# Fitting a minibinder to the loops of a bacterial UPF0235 protein

How does a helical binder grip a surface with so few large hydrophobic side chains? This site on the bacterial UPF0235 protein BN641_00475 consists mostly of loops, where prolines and a valine sit among exposed backbone and polar or charged groups. A binder has to cover the nonpolar patches while replacing the hydrogen bonds that their neighbors make with water.

Target sequence: MSSKKQREITQNGKTGNTASPAGPVWLSTGEDGCILAVHAQPGAKRNAVAGIYNDRLKIALSAPPVDGKANAMLIRFIAETAGVPKSAVAVISGETSRTKRVRIRGLSSADAAAAFSPKNA

Starting minibinder, 90 residues: SNNMSDEELLEKAKDHAEYLYNLQGLPDIEVDDYTFEELLSVLSEARKGLREIIINNINPDLSDEEKEELYELVKKSVDELYEILKERLQ

Predicted structure:
């Protein structure tokens, strides 16, 4: 079921609904913290949250995608941005892909949204 | 080794192609739709001047030794992916 579909935002565009959606599409609650859906972009000059791409938090990284360097830099950047120890941050899927899931223990979804949401243009 | 699945190979090659383009300051490349043939072409072109691409464009605060180490790591990875892509394409 991974292929379709239909991904119009069904819970928000309907008539009469004034409530905001629950949270950012790239953020979900984990067992002891939260999970970020990340699109990692290598080869940047500086590490930064660079917006949203394909419903994932786009994170620019200055490390090359070799020998675990990009993943290590991603973990460090996320830990620094969230204000948590590096040991609280782990890449839990997509270790060899630009598309990753990153778990942050000890950080609520509200705090993660505050720390990682791209600034409005 | 050559036990890499097609899916893993494709993703690693895309990751490297994007890295090499971004490092040079070239326009954003949309690699999500690239084929193995297109990725082989990107890596083949980059290999022609890979040292210049890496050394001239990475973080200037790195020491010369750090730059060389990074270049050697990237070169090894690019060369490996290039050979695997060639083999899979015939």
């Amino acid at each position: 079921m991974s292929s379709k579909k239909q991904r119009e935002i069904t819970q928000n565009g309907k008539t009469g609904n004034t409530a905001s959606p629950a949270g950012p599409v790239w953020l979900s609650t984990g067992e002891d913290g939260c999970i970020l859906a990340v699109h990692a972009q290598p080869g940047a000059k500086r590490n930064a949250v660079a917006g949203i791409y394909n419903d994932r938090l786009k994170i620019a990284l200055s490390a090359p995608p070799v020998d675990g360097k990009a993943n290590a830099m991603l973990i460090r950047f996320i830990a620094e941005t969230a204000g948590v120890p590096k040991s609280a941050v782990a890449v839990i899927s997509g270790e060899t892909s630009r598309t990753k899931r990153v778990r942050i223990r000890g950080l609520s979804s509200a705090d993660a949204a505050a720390a990682f949401s791209p600034k409005n243009a | 080794s050559n036990n890499m699945s097609d899916e893993e190979l494709l993703e690693k090659a895309k990751d490297h192609a994007e890295y090499l383009y971004n490092l040079q300051g070239l326009p954003d490349i949309e690699v999500d739709d690239y084929t193995f043939e297109e990725l082989l072409s990107v890596l083949s072109e980059a290999r022609k001047g890979l040292r210049e691409i890496i050394i001239n464009n990475i973080n200037p605060d790195l020491s010369d030794e750090e730059k060389e180490e990074l270049y050697e790591l990237v070169k090894k990875s690019v060369d490996e992916l290039y050979e695997i892509l060639k083999e899979r394409l015939q």

At the start, the binder's first helix lies across three target stretches: Pro42–Gly43, Pro64–Val66 and Thr96–Arg98. A binder loop reaches target Tyr53 and Arg98, while helix 3 meets target Pro64, Val66 and Lys69.

All structures and effects here come from computational prediction, not measurement. Each variant is compared with the parent, meaning the best design so far, and every swap is in the binder.

## N22F and L70A

Together, N22F and L70A are predicted to be strongly deleterious. In helix 1, Asn22 hydrogen-bonds to the backbone of target Pro42, which phenylalanine's ring cannot do. In helix 3, shortening Leu70 to alanine removes its contacts with target Pro64 and Lys69. Either loss could matter.

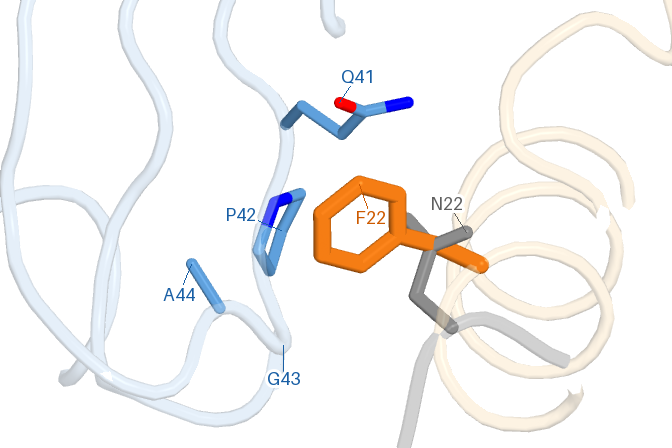
N22F beside target Gln41 through Ala44, with the old side chain gray, the new one orange and target residues blue. Only one of the repeated predictions is pictured each time, with dashes for its possible hydrogen bonds; the text follows the consensus of the predictions, so the two can differ.

## H16W and N22E

The variant with H16W and N22E scores below the parent. Trp16, in helix 1, adds target Pro64 to histidine's contacts with Pro65 and Val66. Glu22, however, loses the bond to target Pro42, plausibly because a carboxylate has no hydrogen to offer a backbone carbonyl.

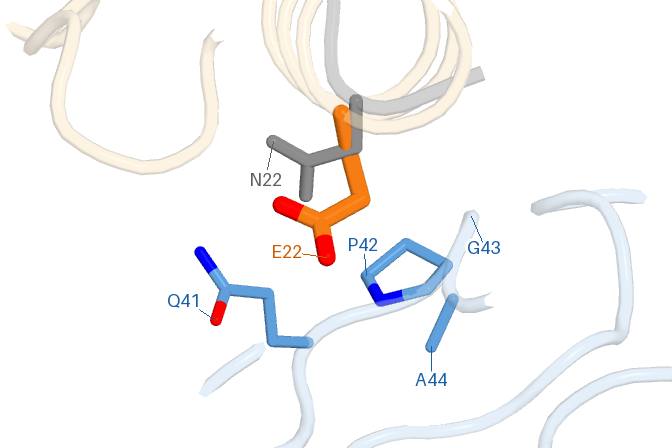
N22E with target Gln41, Pro42, Gly43 and Ala44.

## N22D and D32Y

Combining N22D with D32Y is expected to reduce affinity sharply. The parent's Asn22 bonds to target Pro42, and its loop residue Asp32 engages target Tyr53 and Arg98. The variant cannot be placed reliably on the target, so its contacts offer no explanation.

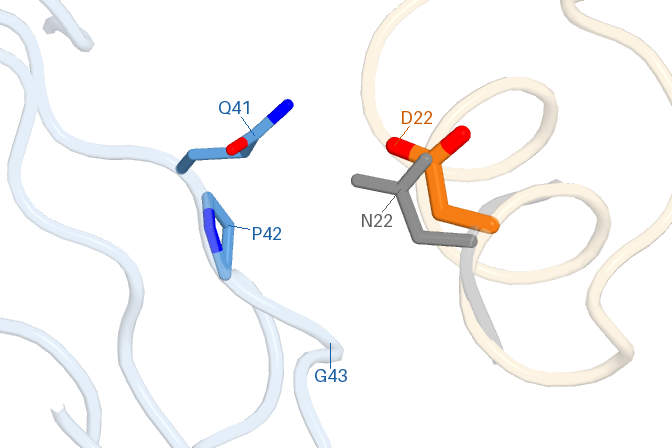
N22D with target Gln41, Pro42 and Gly43.

## D15Q and D28T

D15Q with D28T is predicted to be beneficial, and this variant becomes the parent. Gln15, in helix 1, still rests against target Pro65 and Arg98, and its longer, neutral side chain adds a hydrogen bond to the backbone of target Thr96. Binder Glu11 also gains a bond to the backbone of target Arg98. Loop position 28 has no stable contact before or after, making Gln15 the likelier contributor, though the pair does not isolate it.

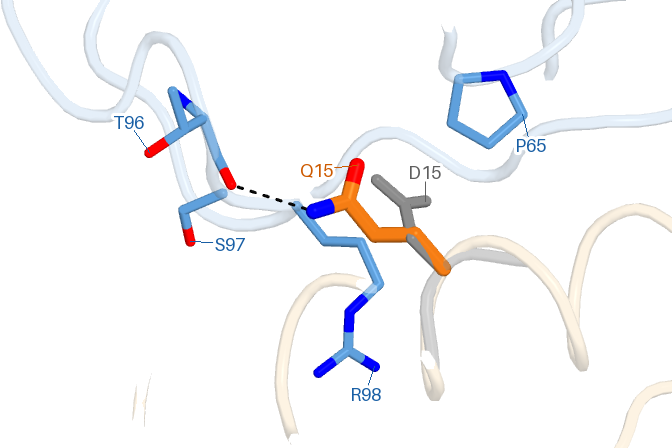
D15Q near target Pro65 and Thr96 through Arg98, with the old binder laid onto the new pose.

## Y34F and L70Y

For Y34F plus L70Y, the predicted effect is negative. Tyr70 loses leucine's contacts with target Pro64 and Lys69, perhaps because the bulky ring fits poorly there. Loop position 34 makes no lasting target contact with either ring, although an indirect effect is possible.

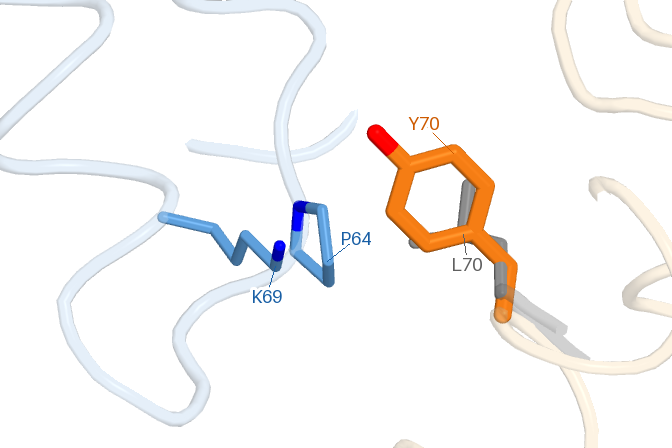
L70Y with target Pro64 and Lys69.

## L23Y and D33E

With L23Y and D33E, the design is predicted to bind more weakly. Leu23, in helix 1, shares a backbone-to-backbone hydrogen bond with target Gly43, whereas Tyr23 simply leans on that glycine. The larger side chain may disturb the close approach of the two backbones. Loop position 33 stays off the interface.

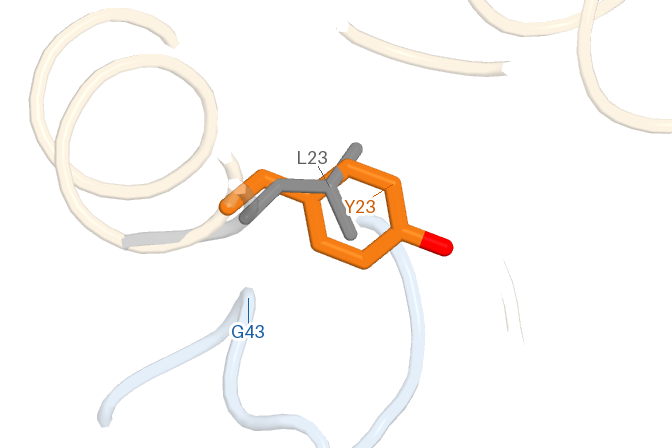
L23Y beside target Gly43.

## E11D and Y21K

The helix 1 swaps E11D and Y21K are predicted to be neutral, so the parent stays. The shorter Asp11 still touches target Ser97 but gives up both the salt bridge and the backbone hydrogen bond to Arg98. Position 21 contacts the target in neither form. Those bonds may be dispensable, or new packing elsewhere along the helix may compensate.

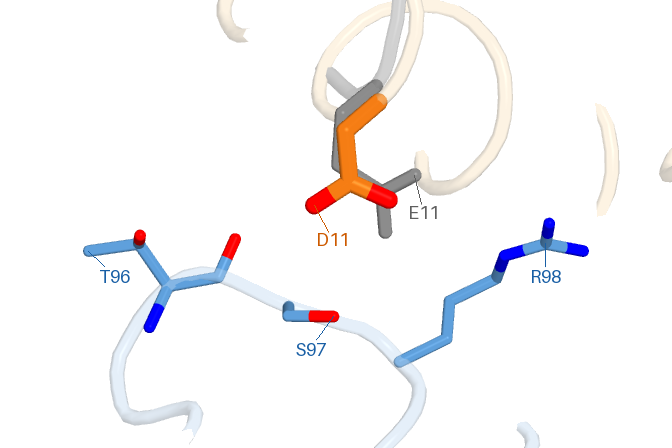
E11D with target Thr96, Ser97 and Arg98.

## E11T and Y34L

Pairing E11T with Y34L is expected to reduce affinity. Thr11 only grazes target Thr96, losing both Ser97 and Arg98. Comparison with aspartate suggests that position 11 benefits from a negative charge or from reaching target Ser97. Leu34 makes no stable contact, but replacing Tyr34 could affect the binder's own loop.

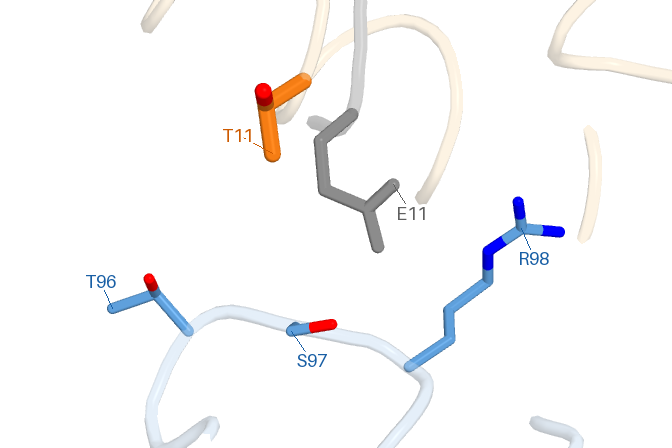
E11T with target Thr96, Ser97 and Arg98.

## T28I and D32Y

The variant carrying T28I and D32Y scores about level with the parent and is not kept. Tyr32 gives up aspartate's bonds to target Tyr53 and Arg98, instead hydrogen-bonding to His39 and Gln41 and lying against His39 and Tyr53. Ile28 gains contact with target Gln41. This looks like an even trade, and it points to N22D as the likelier problem in the earlier pairing with D32Y.

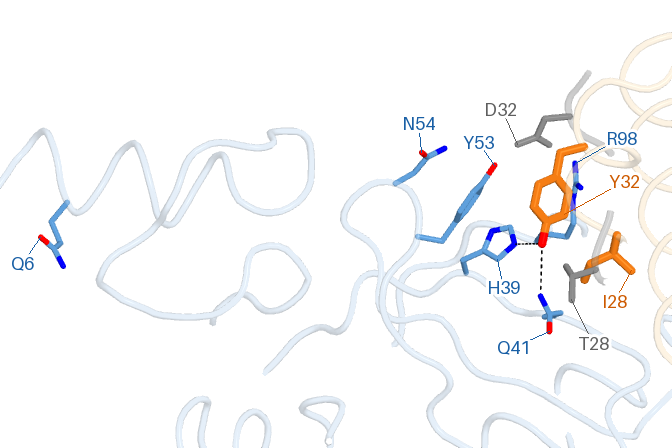
D32Y and T28I with target residues including His39, Gln41, Tyr53 and Arg98.

## I58V and L70T

I58V and L70T together are expected to enhance affinity, and both carry forward. Thr70 releases target Lys69 but retains Pro64, a contact that alanine and tyrosine both lost. Val58, in a loop, brushes target Lys45. Elsewhere, binder Glu11 and Glu18 gain hydrogen bonds to target Ser97 and Gln41, respectively, so the benefit may come from a better seating of helix 1.

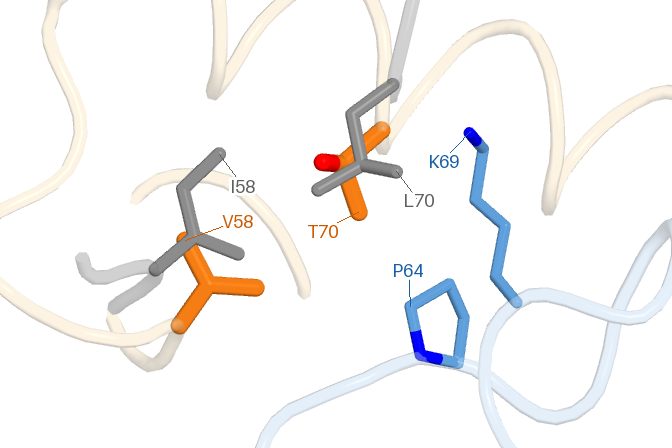
The L70T and I58V variant, with target Pro64 and Lys69.

## L23Q and S77M

The predicted effect of L23Q with S77M is strongly negative. Gln23 stays against target Gly43 and adds a backbone hydrogen bond with Lys45, while Met77, in helix 3, covers target Val66 more fully than serine does. Yet binder Asn22 loses its bond to target Pro42 and its contact with Gln41. The new contacts may come at the expense of a more valuable neighbor.

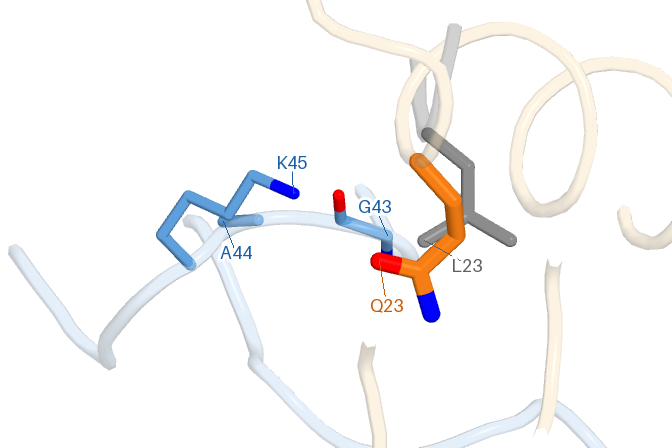
L23Q with target Gly43, Ala44 and Lys45.

## T28S and N59Q

Two loop swaps, T28S and N59Q, are predicted to be neutral, leaving the parent in place. Gln59 turns a glancing contact with target Ser62 into packing and a hydrogen bond. Ser28 loses the bond to target Gln41 that Thr28 makes in this parent, and the recently gained bonds of binder Glu11 and Glu18 also disappear. Gains and losses appear to cancel.

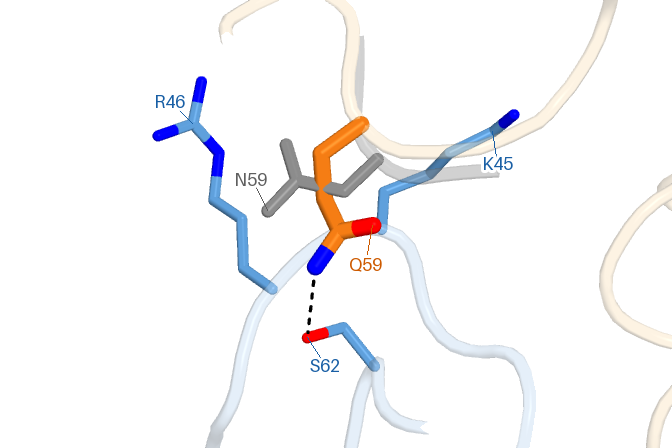
N59Q with target Lys45, Arg46 and Ser62.

## Y19R and L73Y

With Y19R and L73Y, the variant scores far below the parent. Tyr19, in helix 1, spans two target stretches, touching Pro42, Gly43, Pro64 and Pro65, while Leu73, in helix 3, meets target Lys69. Aromatic faces suit proline rings, so a flexible, charged arginine is plausibly a poor substitute. No trustworthy arrangement of the complex emerges, however, and either swap could be responsible.

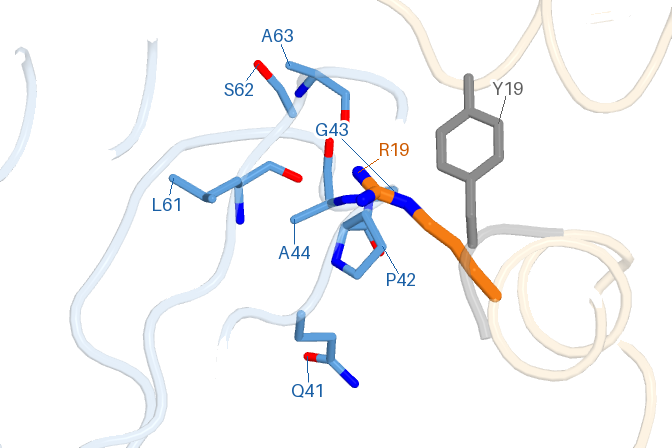
Y19R laid onto the parent's pose, near target Gln41 through Ala44 and Leu61 through Ala63.

## Q15D and N59L

Q15D plus N59L is predicted to be highly deleterious. Asp15 keeps target Pro65 and Arg98 but loses Ser97, and binder Glu11 and Glu18 lose hydrogen bonds to target Arg98 and Gln41. Leu59 sits more fully against target Lys45 and Ser62 than asparagine does. Along with the D15Q variant, this suggests that aspartate suits position 15 poorly despite the nearby arginine, perhaps because it crowds negative charge between the two glutamates.

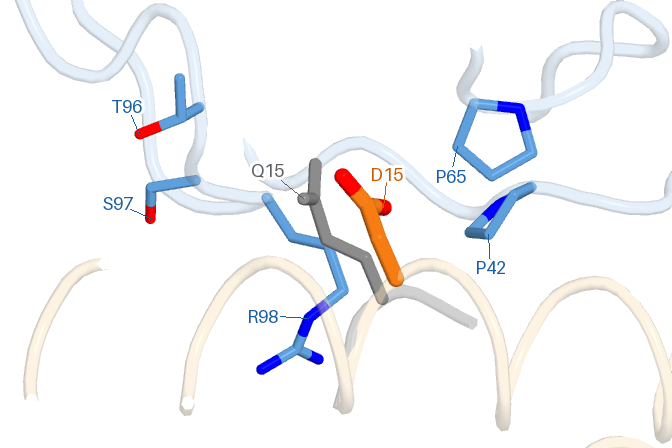
Q15D with target Pro42, Pro65 and Thr96 through Arg98.

## Q15M and H16F

The design with Q15M and H16F is predicted to bind more tightly and becomes the parent. Met15 preserves glutamine's contacts with target Pro65, Ser97 and Arg98 using a nonpolar chain. Phe16 covers target Pro65 and Val66, where the parent's histidine reaches only Pro65, and binder Leu73 also gains Val66. Better burial of this hydrophobic patch is a reasonable explanation, though the credit belongs to the pair.

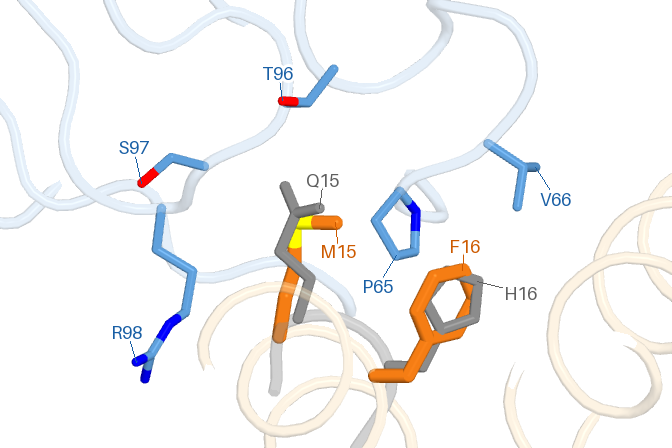
Q15M and H16F with target Pro65, Val66 and Thr96 through Arg98.

## N22Q and N57F

N22Q with N57F is expected to reduce affinity. Gln22 keeps an amide but loses asparagine's hydrogen bonds to the backbone of target Pro42 and Gly43, suggesting that one extra methylene spoils the geometry. In helix 2, Phe57 also loses asparagine's faint contact with target Lys45.

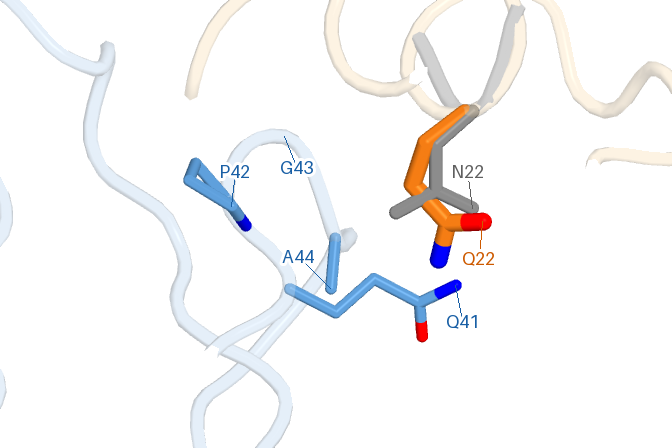
N22Q with target Gln41, Pro42, Gly43 and Ala44.

## K14I and I29V

The combination of K14I and I29V scores below the parent. Position 14, in helix 1, only skims target Arg98 with either side chain. In the loop, Val29 loses isoleucine's light touch on target Tyr53, and binder Asp32 stops packing against that ring. These small changes do not clearly explain the result.

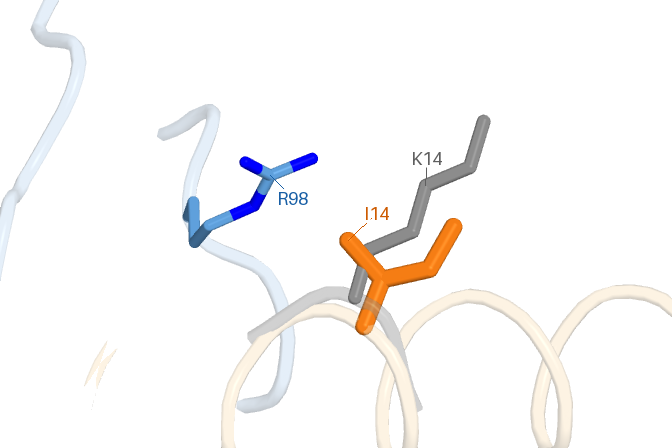
K14I beside target Arg98.

## The resulting design

The best design is the Q15M and H16F variant, which scores far above the start and differs from it by D15M, H16F, D28T, I58V and L70T. Its interface is predicted with confidence.

Final sequence: SNNMSDEELLEKAKMFAEYLYNLQGLPTIEVDDYTFEELLSVLSEARKGLREIIINNVNPDLSDEEKEETYELVKKSVDELYEILKERLQ

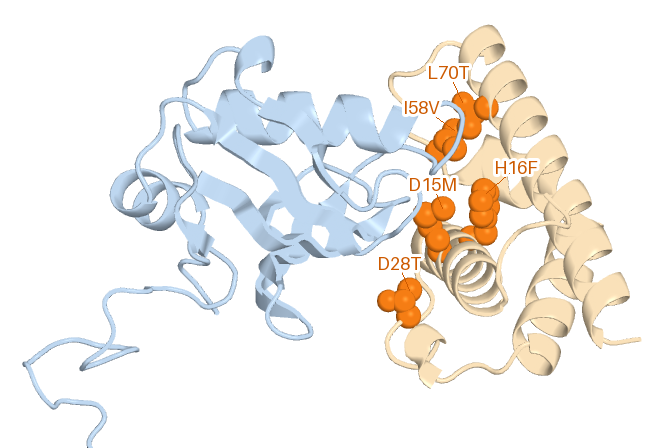
The final complex, with the target pale blue, the binder pale orange and side chains that differ from the start as orange spheres.

## What this target wants from a binder

The predictions favor an interface carried by helix 1, although paired swaps make each position's preference an inference. Binder Asn22 offers a short amide to the backbone of target Pro42 and Gly43, and Tyr19 lays an aromatic ring among the target's prolines. Nonpolar Met15 and Phe16 together cover target Pro65 and Val66, while acidic Glu11 and Glu18 pair with target Arg98.

Around that core, the predictions favor a compact residue at binder position 70, such as threonine, that still reaches target Pro64. The binder's loops allow some freedom: position 32 can meet target Tyr53 with aspartate or, alongside Ile28, with tyrosine.

The changes to avoid are those seen in lower-scoring variants: replacing Asn22, even with a close relative, or placing aspartate at 15, arginine at 19, threonine at 11, tyrosine or glutamine at 23, or alanine or tyrosine at 70. Extra contacts are not predicted to pay when the hydrogen bond to target Pro42 is lost along the way.